# Editing a minibinder against a Bacillus manliponensis helicase

The binder covered an exposed strand edge near the start of the target sequence, along with neighbouring helices and a loop. The target was a helicase from Bacillus manliponensis, possibly a single domain of it.

Target sequence: MENDFTSYASLDLVEHFDFVTIDLQRKFFVVHIVEVKTDKILLKVFINYDEDDVRIEGDTAHYETMDIACLIESLKVTAKLCIENDLCNDEELETFLRS

Starting binder, 94 residues: ENIEEALKKVEKLLDKFIDDEDDEDEDDEEFEDIIIIILRLLGRYIRFRGMYRFRFKRGDKEIEIRFAPSADLAYATVTIGGRKLTITVPLANQ

Predicted structure:
Amino acid sequence: MENDFTSYASLDLVEHFDFVTIDLQRKFFVVHIVEVKTDKILLKVFINYDEDDVRIEGDTAHYETMDIACLIESLKVTAKLCIENDLCNDEELETFLRS
Amino acid sequence: ENIEEALKKVEKLLDKFIDDEDDEDEDDEEFEDIIIIILRLLGRYIRFRGMYRFRFKRGDKEIEIRFAPSADLAYATVTIGGRKLTITVPLANQ
Repeated sequence: MENDFTSYASLDLVEHFDFVTIDLQRKFFVVHIVEVKTDKILLKVFINYDEDDVRIEGDTAHYETMDIACLIESLKVTAKLCIENDLCNDEELETFLRS
Repeated sequence: ENIEEALKKVEKLLDKFIDDEDDEDEDDEEFEDIIIIILRLLGRYIRFRGMYRFRFKRGDKEIEIRFAPSADLAYATVTIGGRKLTITVPLANQ
């Protein structure tokens, strides 16, 4: 076997988070975790913000436990931004985050 | 600078870290410092609302960092040969 000391580094966006439901009256959010390469929905995350209740549908076996924790924390921060800034849909959220 | 230049800097940092083979103590602080530098170098190319994966490979050695940035902070899970580490790093403003 030939030794290969050539190194390489890469940074990829592997999943994007689509906020498909933003209900500011109930502070309820539905987020799809979508695999970038396939557009396949990997997980559906349901957030009841005031109750600090997060439910996940889908096969979490592909995720390390800490990856799920990091994902949930990211989503809760984003939900808070929606509440604080009256962002009612995914397009308004994207515009706000890019400004 | 651009993402490719940033990745080359990260690559060189990791090459140097790996080349230091006289490390008898795997100093977690030194490794955490390197990961923090990597995340700061890459932070300008990270957008919210997603899970990112940084990969480095040299021969049999692989480093994978998975992270989902928040508005104020990046959280990162780092895997090296079965070791797992969670780091919180303030993101650079874009």

The binder's first strand paired backbone to backbone with target Y8 through E15. Its first helix lay by target S7, the loop preceding its first strand reached target L93 and L97, and its later strands faced target M66 and E73.

Every structure and effect described here was computed by predicting and assessing the interface, and none was measured. Each candidate applied several binder edits together to the incumbent, the best design so far, so explanations involving single edits are inferences.

## Y52→V, R55→F, R66→K, K84→A

In the first strand, Y52 rested on target L11 and L13, and R55 paired with target S10. R66 and K84 formed salt bridges with target D67 and E64, respectively. The set amounted to a predicted downgrade to binding.

F55 and K66 preserved their predecessors' contacts, but V52 no longer reached target L13 and A84 gave up the bridge. Less hydrophobic cover and a missing charge pair were both plausible costs.

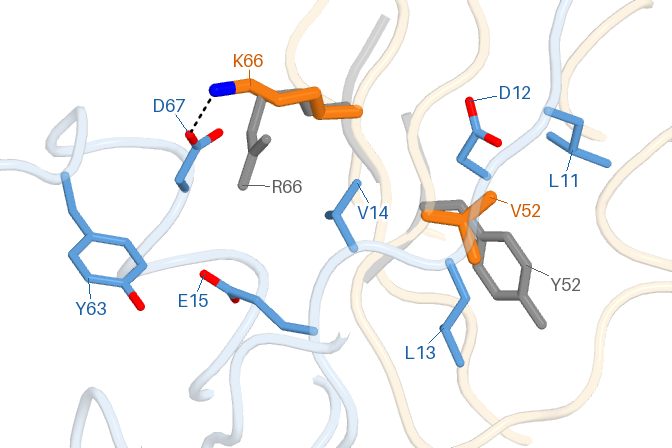
Y52→V and R66→K with target L11, L13 and D67; old side chains are gray, new ones orange and target residues blue. Throughout, dashed lines are the polar contacts of just the one model drawn; the text follows the consensus of the predictions, so the two can differ.

## D15→V, F54→L, Y75→N, K84→Y

D15 hydrogen-bonded to target S7, while F54, Y75 and K84 lay against target A9, E73 and E64, respectively. This candidate was expected to bind more weakly than the incumbent.

Valine could not supply the hydrogen bond, L54 only grazed the target, N75 shifted to target C70, and Y84 made no lasting contact. The damage may have been spread across several sites.

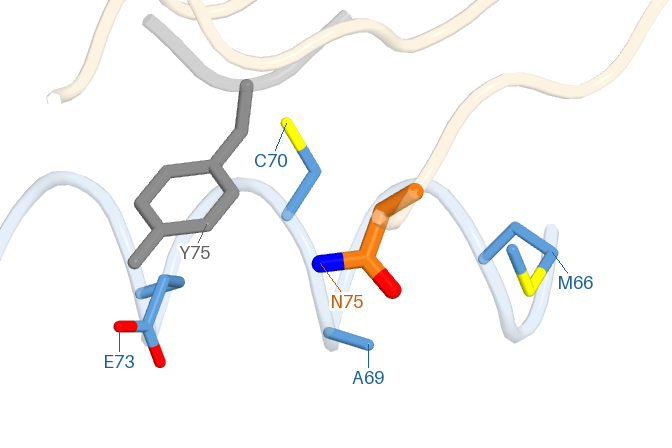
Y75→N with target C70 and E73, the old binder superimposed on the new pose.

## L7→A, E11→R, R53→N, R66→K

On the first helix, L7 touched target S10, and E11 hydrogen-bonded to target S7 and Y8. R53 leaned on target V14, and R66 bridged to target D67. The model returned essentially unaltered binding, and the incumbent stayed.

R11 lay along target S7, Y8 and A9, so its long side chain may have made up for the lost hydrogen bonds. N53 left target V14 but kept its backbone pairing, while A7 and K66 retained the old contacts.

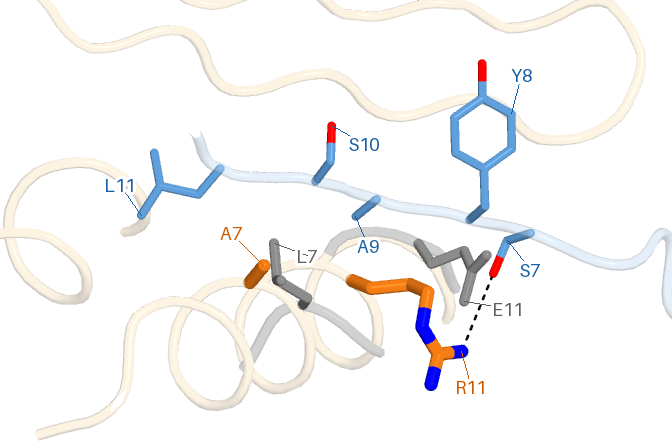
E11→R and L7→A with target S7 through L11.

## I3→V, E11→D, P69→V

E11 held its bonds to target S7 and Y8, whereas I3 and P69 merely brushed target L11 and S74, respectively. The predicted call was reduced binding.

D11 lost steady contact, and nearby binder D15 lost its bond to target S7. A new backbone bond from V69 to target S74 did not compensate. Aspartate keeps glutamate's charge but is one carbon shorter, suggesting that reach mattered at position 11.

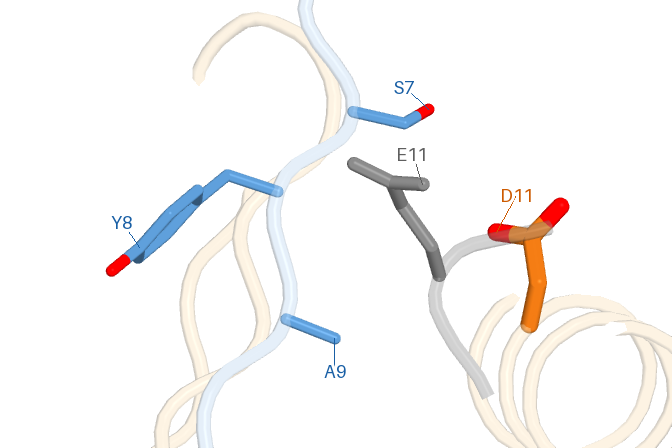
E11→D with target S7, Y8 and A9.

## G50→K, F54→L, R55→K

Along the first strand, G50 sat loosely by target L13 and E15 through F17, F54 touched target A9, and R55 paired with target S10. With these edits, the modelled grip was about the same, and none was retained.

K50 settled against target L13 while L54 loosened from target A9, perhaps an even trade. K55 kept the pairing, which ran through backbone atoms.

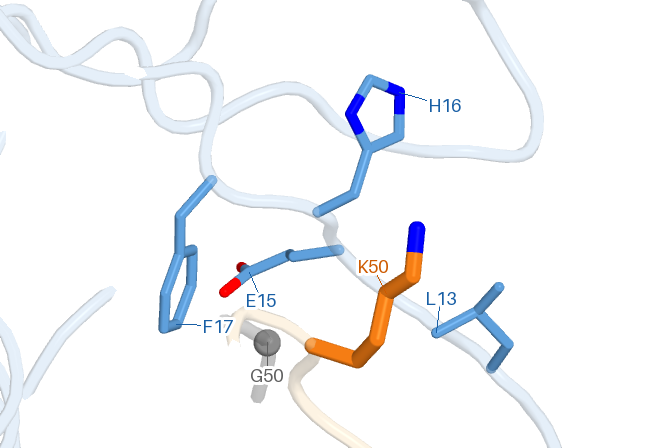
G50→K with target L13, E15, H16 and F17.

## L7→F, R53→L, R55→H, K57→R

L7 touched target S10, and the backbones of R53, R55 and K57 paired with target D12, S10 and Y8. The model expected binding to fall.

The pairing survived, F7 spread across target A9 through L11, and H55 and R57 both met target Y8. Binder E11 came away from target S7, but with so much added packing, the contacts did not clearly explain the decline.

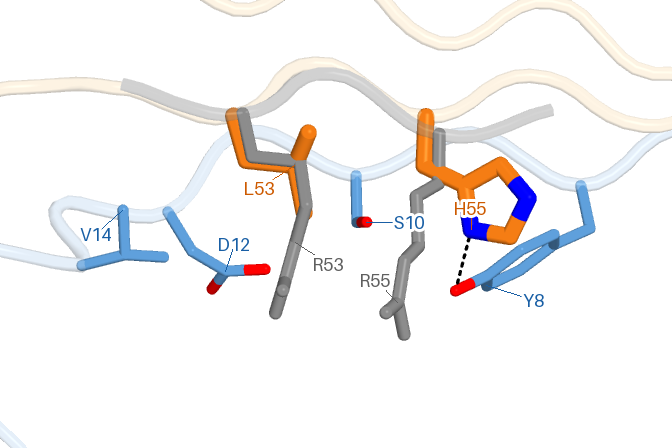
R53→L and R55→H with target Y8, S10, D12 and V14.

## L13→F, A71→K, Y75→F

Binder L13 had no stable target contact, loop residue A71 touched target L81, and Y75 in the third strand met target E73. This combination was a predicted upgrade to binding and became the incumbent.

F75 lay across target C70, E73, S74 and V77, where shedding the hydroxyl may have let the ring sit closer to the helix. K71 reached target F96 and L97 and hydrogen-bonded to the backbones of target F96 and S99. Either could account for the gain, while F13 remained outside the interface.

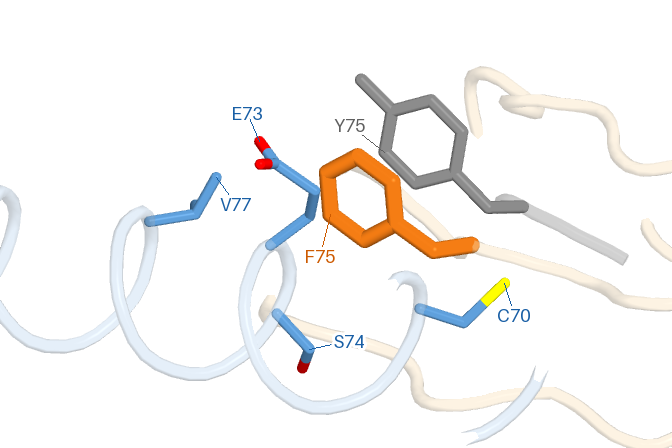
Y75→F with target C70, E73, S74 and V77.

## F48→P, R49→L, R53→K, V78→A

Loop residue R49 lay on target F19, L93 and L97 and formed salt bridges with target D90 and E94. R53 touched target V14, while F48 and V78 had no persistent contact in this incumbent. The candidate was expected to bind more tightly, and all four edits were carried forward.

L49 kept the hydrophobic contacts without the bridges, P48 met target L97, and K53 kept only its backbone pairing. Leucine probably suited this greasy patch, and proline may have stiffened the loop.

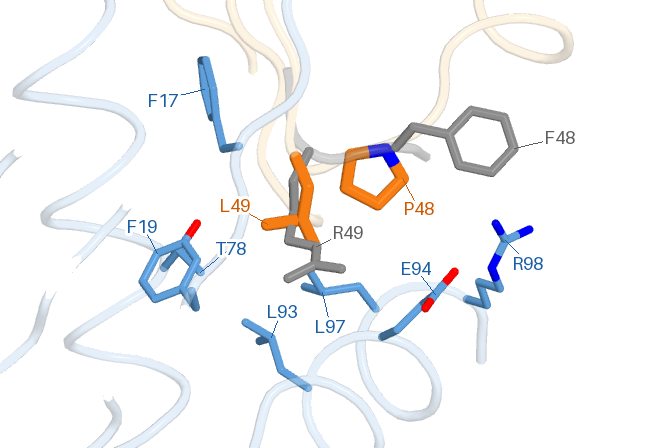
R49→L and F48→P with target F19, L93, E94 and L97.

## E11→A, D15→F, F56→T

E11 now lay on target Y8 and A9, bonding to the latter's backbone. D15 bonded to target S7, which F56 also covered. The computed result was severely impaired binding.

A11 scarcely reached target A9, F15 lost contact, and T56 moved to target Y8 and A9. Binder R58 also left target S7, so the edits seemed to strip support from this end of the paired strands.

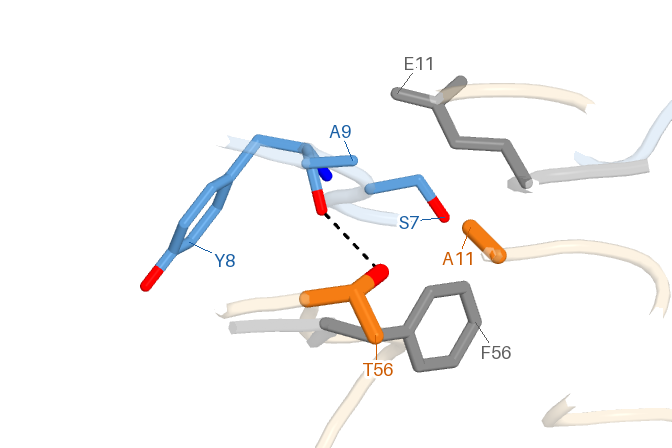
F56→T and E11→A with target S7, Y8 and A9.

## E11→S, D15→N, Y52→R

E11 and D15 bonded to target A9 and S7, respectively, and Y52 covered target L11 and L13. Here the prediction was reduced binding.

N15 kept its hydrogen bond, but S11 hardly reached target A9. R52 still touched both leucines, although binder L42 left target L11. Likely costs were the short serine and a charge placed against hydrophobic side chains.

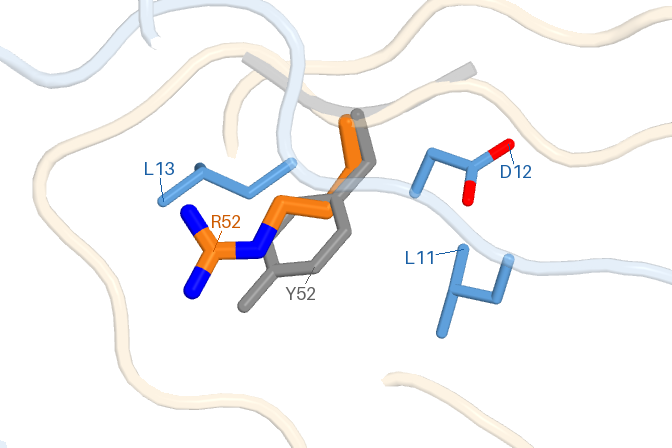
Y52→R with target L11, D12 and L13.

## E11→R, P48→G, M51→T, S70→V

E11 met target Y8 and A9, and P48 met target L97. M51 nestled among target V14, E15, F17 and L71, while S70 touched target V77 and bonded to target T78. The edited binder was predicted to grip about as well, leaving the incumbent in place.

R11 again lay along the target strand, and G48 lost contact. T51 exchanged target L71 for T65 and M66 and added a hydrogen bond to target E15, while V70 swapped its bond for wider packing. Gains and losses may have cancelled.

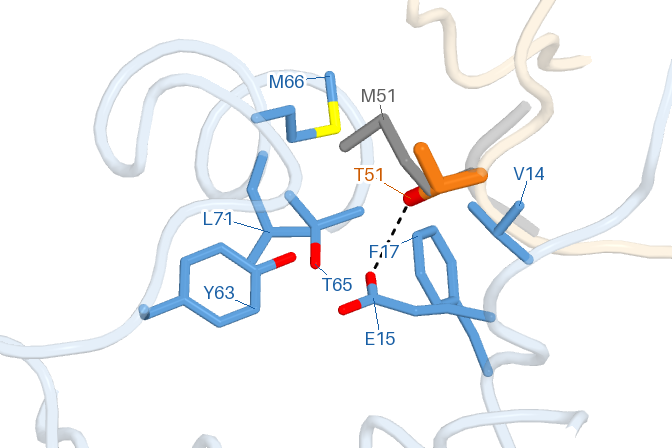
M51→T with target E15, F17, T65, M66 and L71.

## E11→D, I46→M, L49→F, L85→T

E11 bonded to target A9, and L49 occupied the patch of target F19, L93 and L97. I46 and L85 only skimmed target L11 and M66, respectively. The model expected binding to fall sharply.

D11 again fell short, and binder D15 lost its bond. F49 left target L93 and reached target F17, L75 and T78, while M46 and T85 made little or no contact. The ring may have been too bulky, compounding the loss at the first helix.

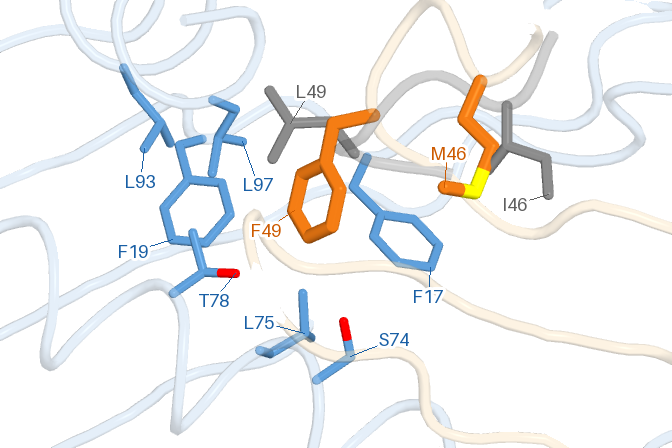
L49→F and I46→M with target F17, F19, L75, T78, L93 and L97.

## G50→K, M51→I, K84→R, T86→N

G50 hovered near target L13, and M51 sat among target V14, E15, F17 and L71. In the fourth strand, K84 bridged to target E64 and T86 grazed target M66 and C70. The set counted as a predicted upgrade and became the incumbent.

K50 rested on target L13, I51 traded target L71 for M66, and N86 hydrogen-bonded to target D67. The salt bridges from binder positions 66 and 84 disappeared. Since G50→K had appeared in a neutral set, the strand-favoring isoleucine or the new hydrogen bond may have made the difference.

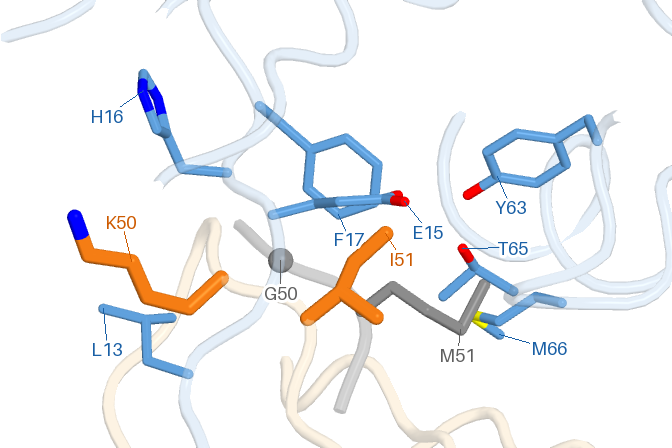
M51→I and G50→K with target L13, E15, F17 and M66.

## E11→L, F56→I, R84→P

E11 bonded to target A9, F56 covered target S7, and R84 lightly touched target M66 and D67. This candidate was expected to bind far more weakly than the incumbent.

L11 kept the packing but could not make the hydrogen bond. I56 moved to target A9, and binder D15 released target S7. Besides those losses, P84 made no steady contact and, lacking a backbone NH, may have disturbed its strand.

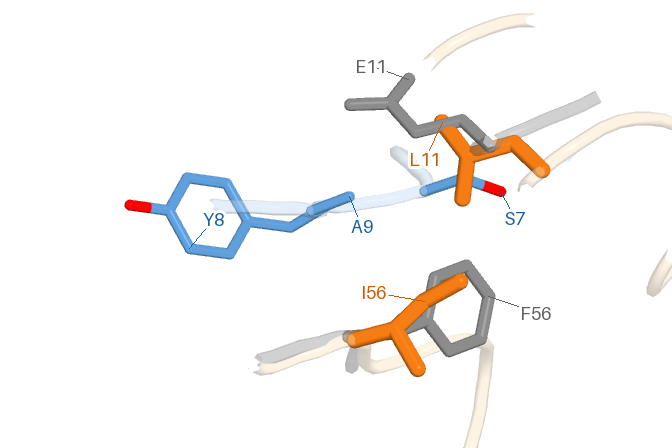
E11→L and F56→I with target S7, Y8 and A9.

## I51→N, R55→F, A68→Q

I51 and A68 both touched target F17 and M66, and R55 paired with target S10. Modelled binding came out about unchanged, so the incumbent stood.

N51 packed less but added a hydrogen bond to target E15, as threonine had. F55 gained target Y8, and Q68 reached target S74. Position 51 seemed to accept a polar side chain that found a bonding partner.

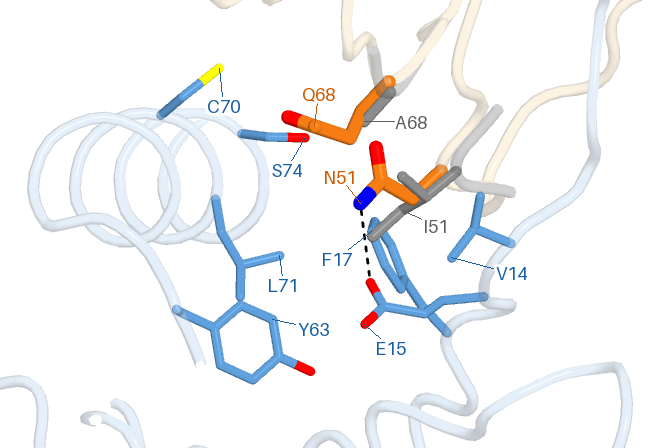
I51→N and A68→Q with target E15, F17 and S74.

## I3→V, P48→E, Y52→A, F56→H

I3 brushed target L11, and P48 lay on target L97 and R98. Y52 covered target L11 and L13, and F56 covered target S7. The predicted call was greatly reduced binding.

V3 changed little and E48 retained target L97, but A52 and H56 made only glancing contacts, and binder N86 lost its bond. Losing the packing of both large rings along the paired strand was the likeliest cause.

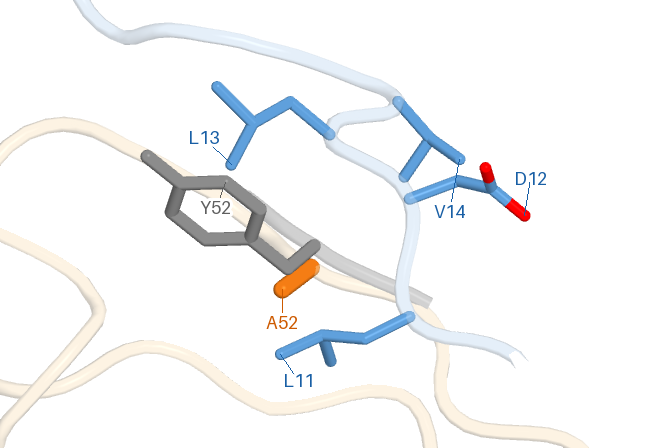
Y52→A with target L11 through V14.

## The resulting design

The best design carried L13→F, F48→P, R49→L, G50→K, M51→I, R53→K, A71→K, Y75→F, V78→A, K84→R and T86→N. Its predicted binding was far better than that of the starting binder, and its interface was modelled with confidence.

Final sequence: ENIEEALKKVEKFLDKFIDDEDDEDEDDEEFEDIIIIILRLLGRYIRPLKIYKFRFKRGDKEIEIRFAPSKDLAFATATIGGRRLNITVPLANQ

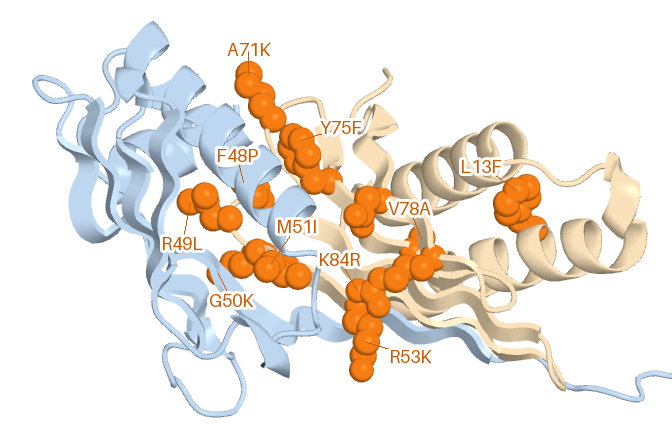
The whole final complex, with the target pale blue, the binder pale orange and side chains that differ from the start as orange spheres.

## What this target wanted from a binder

The predictions favored backbone pairing from binder positions 49 to 57 along the target's strand edge, with Y52 over target L11 and L13 and F56 over target S7. Positions 51, 53 and 55 were more tolerant of new side chains. On the first helix, they favored D15 and a long polar residue at 11, either glutamate or arginine.

Toward the target helices, the favored combination was proline at 48, leucine at 49, lysine at 71 and phenylalanine at 75, with asparagine at 86 by target D67. Salt bridges appeared less essential, since several vanished in improved designs.

The predictions argued against short or purely hydrophobic residues at 11, replacing D15, Y52 or F56, and, more tentatively, a ring at 49 or an uncharged residue at 84. Each of these preferences was inferred from edits made in groups.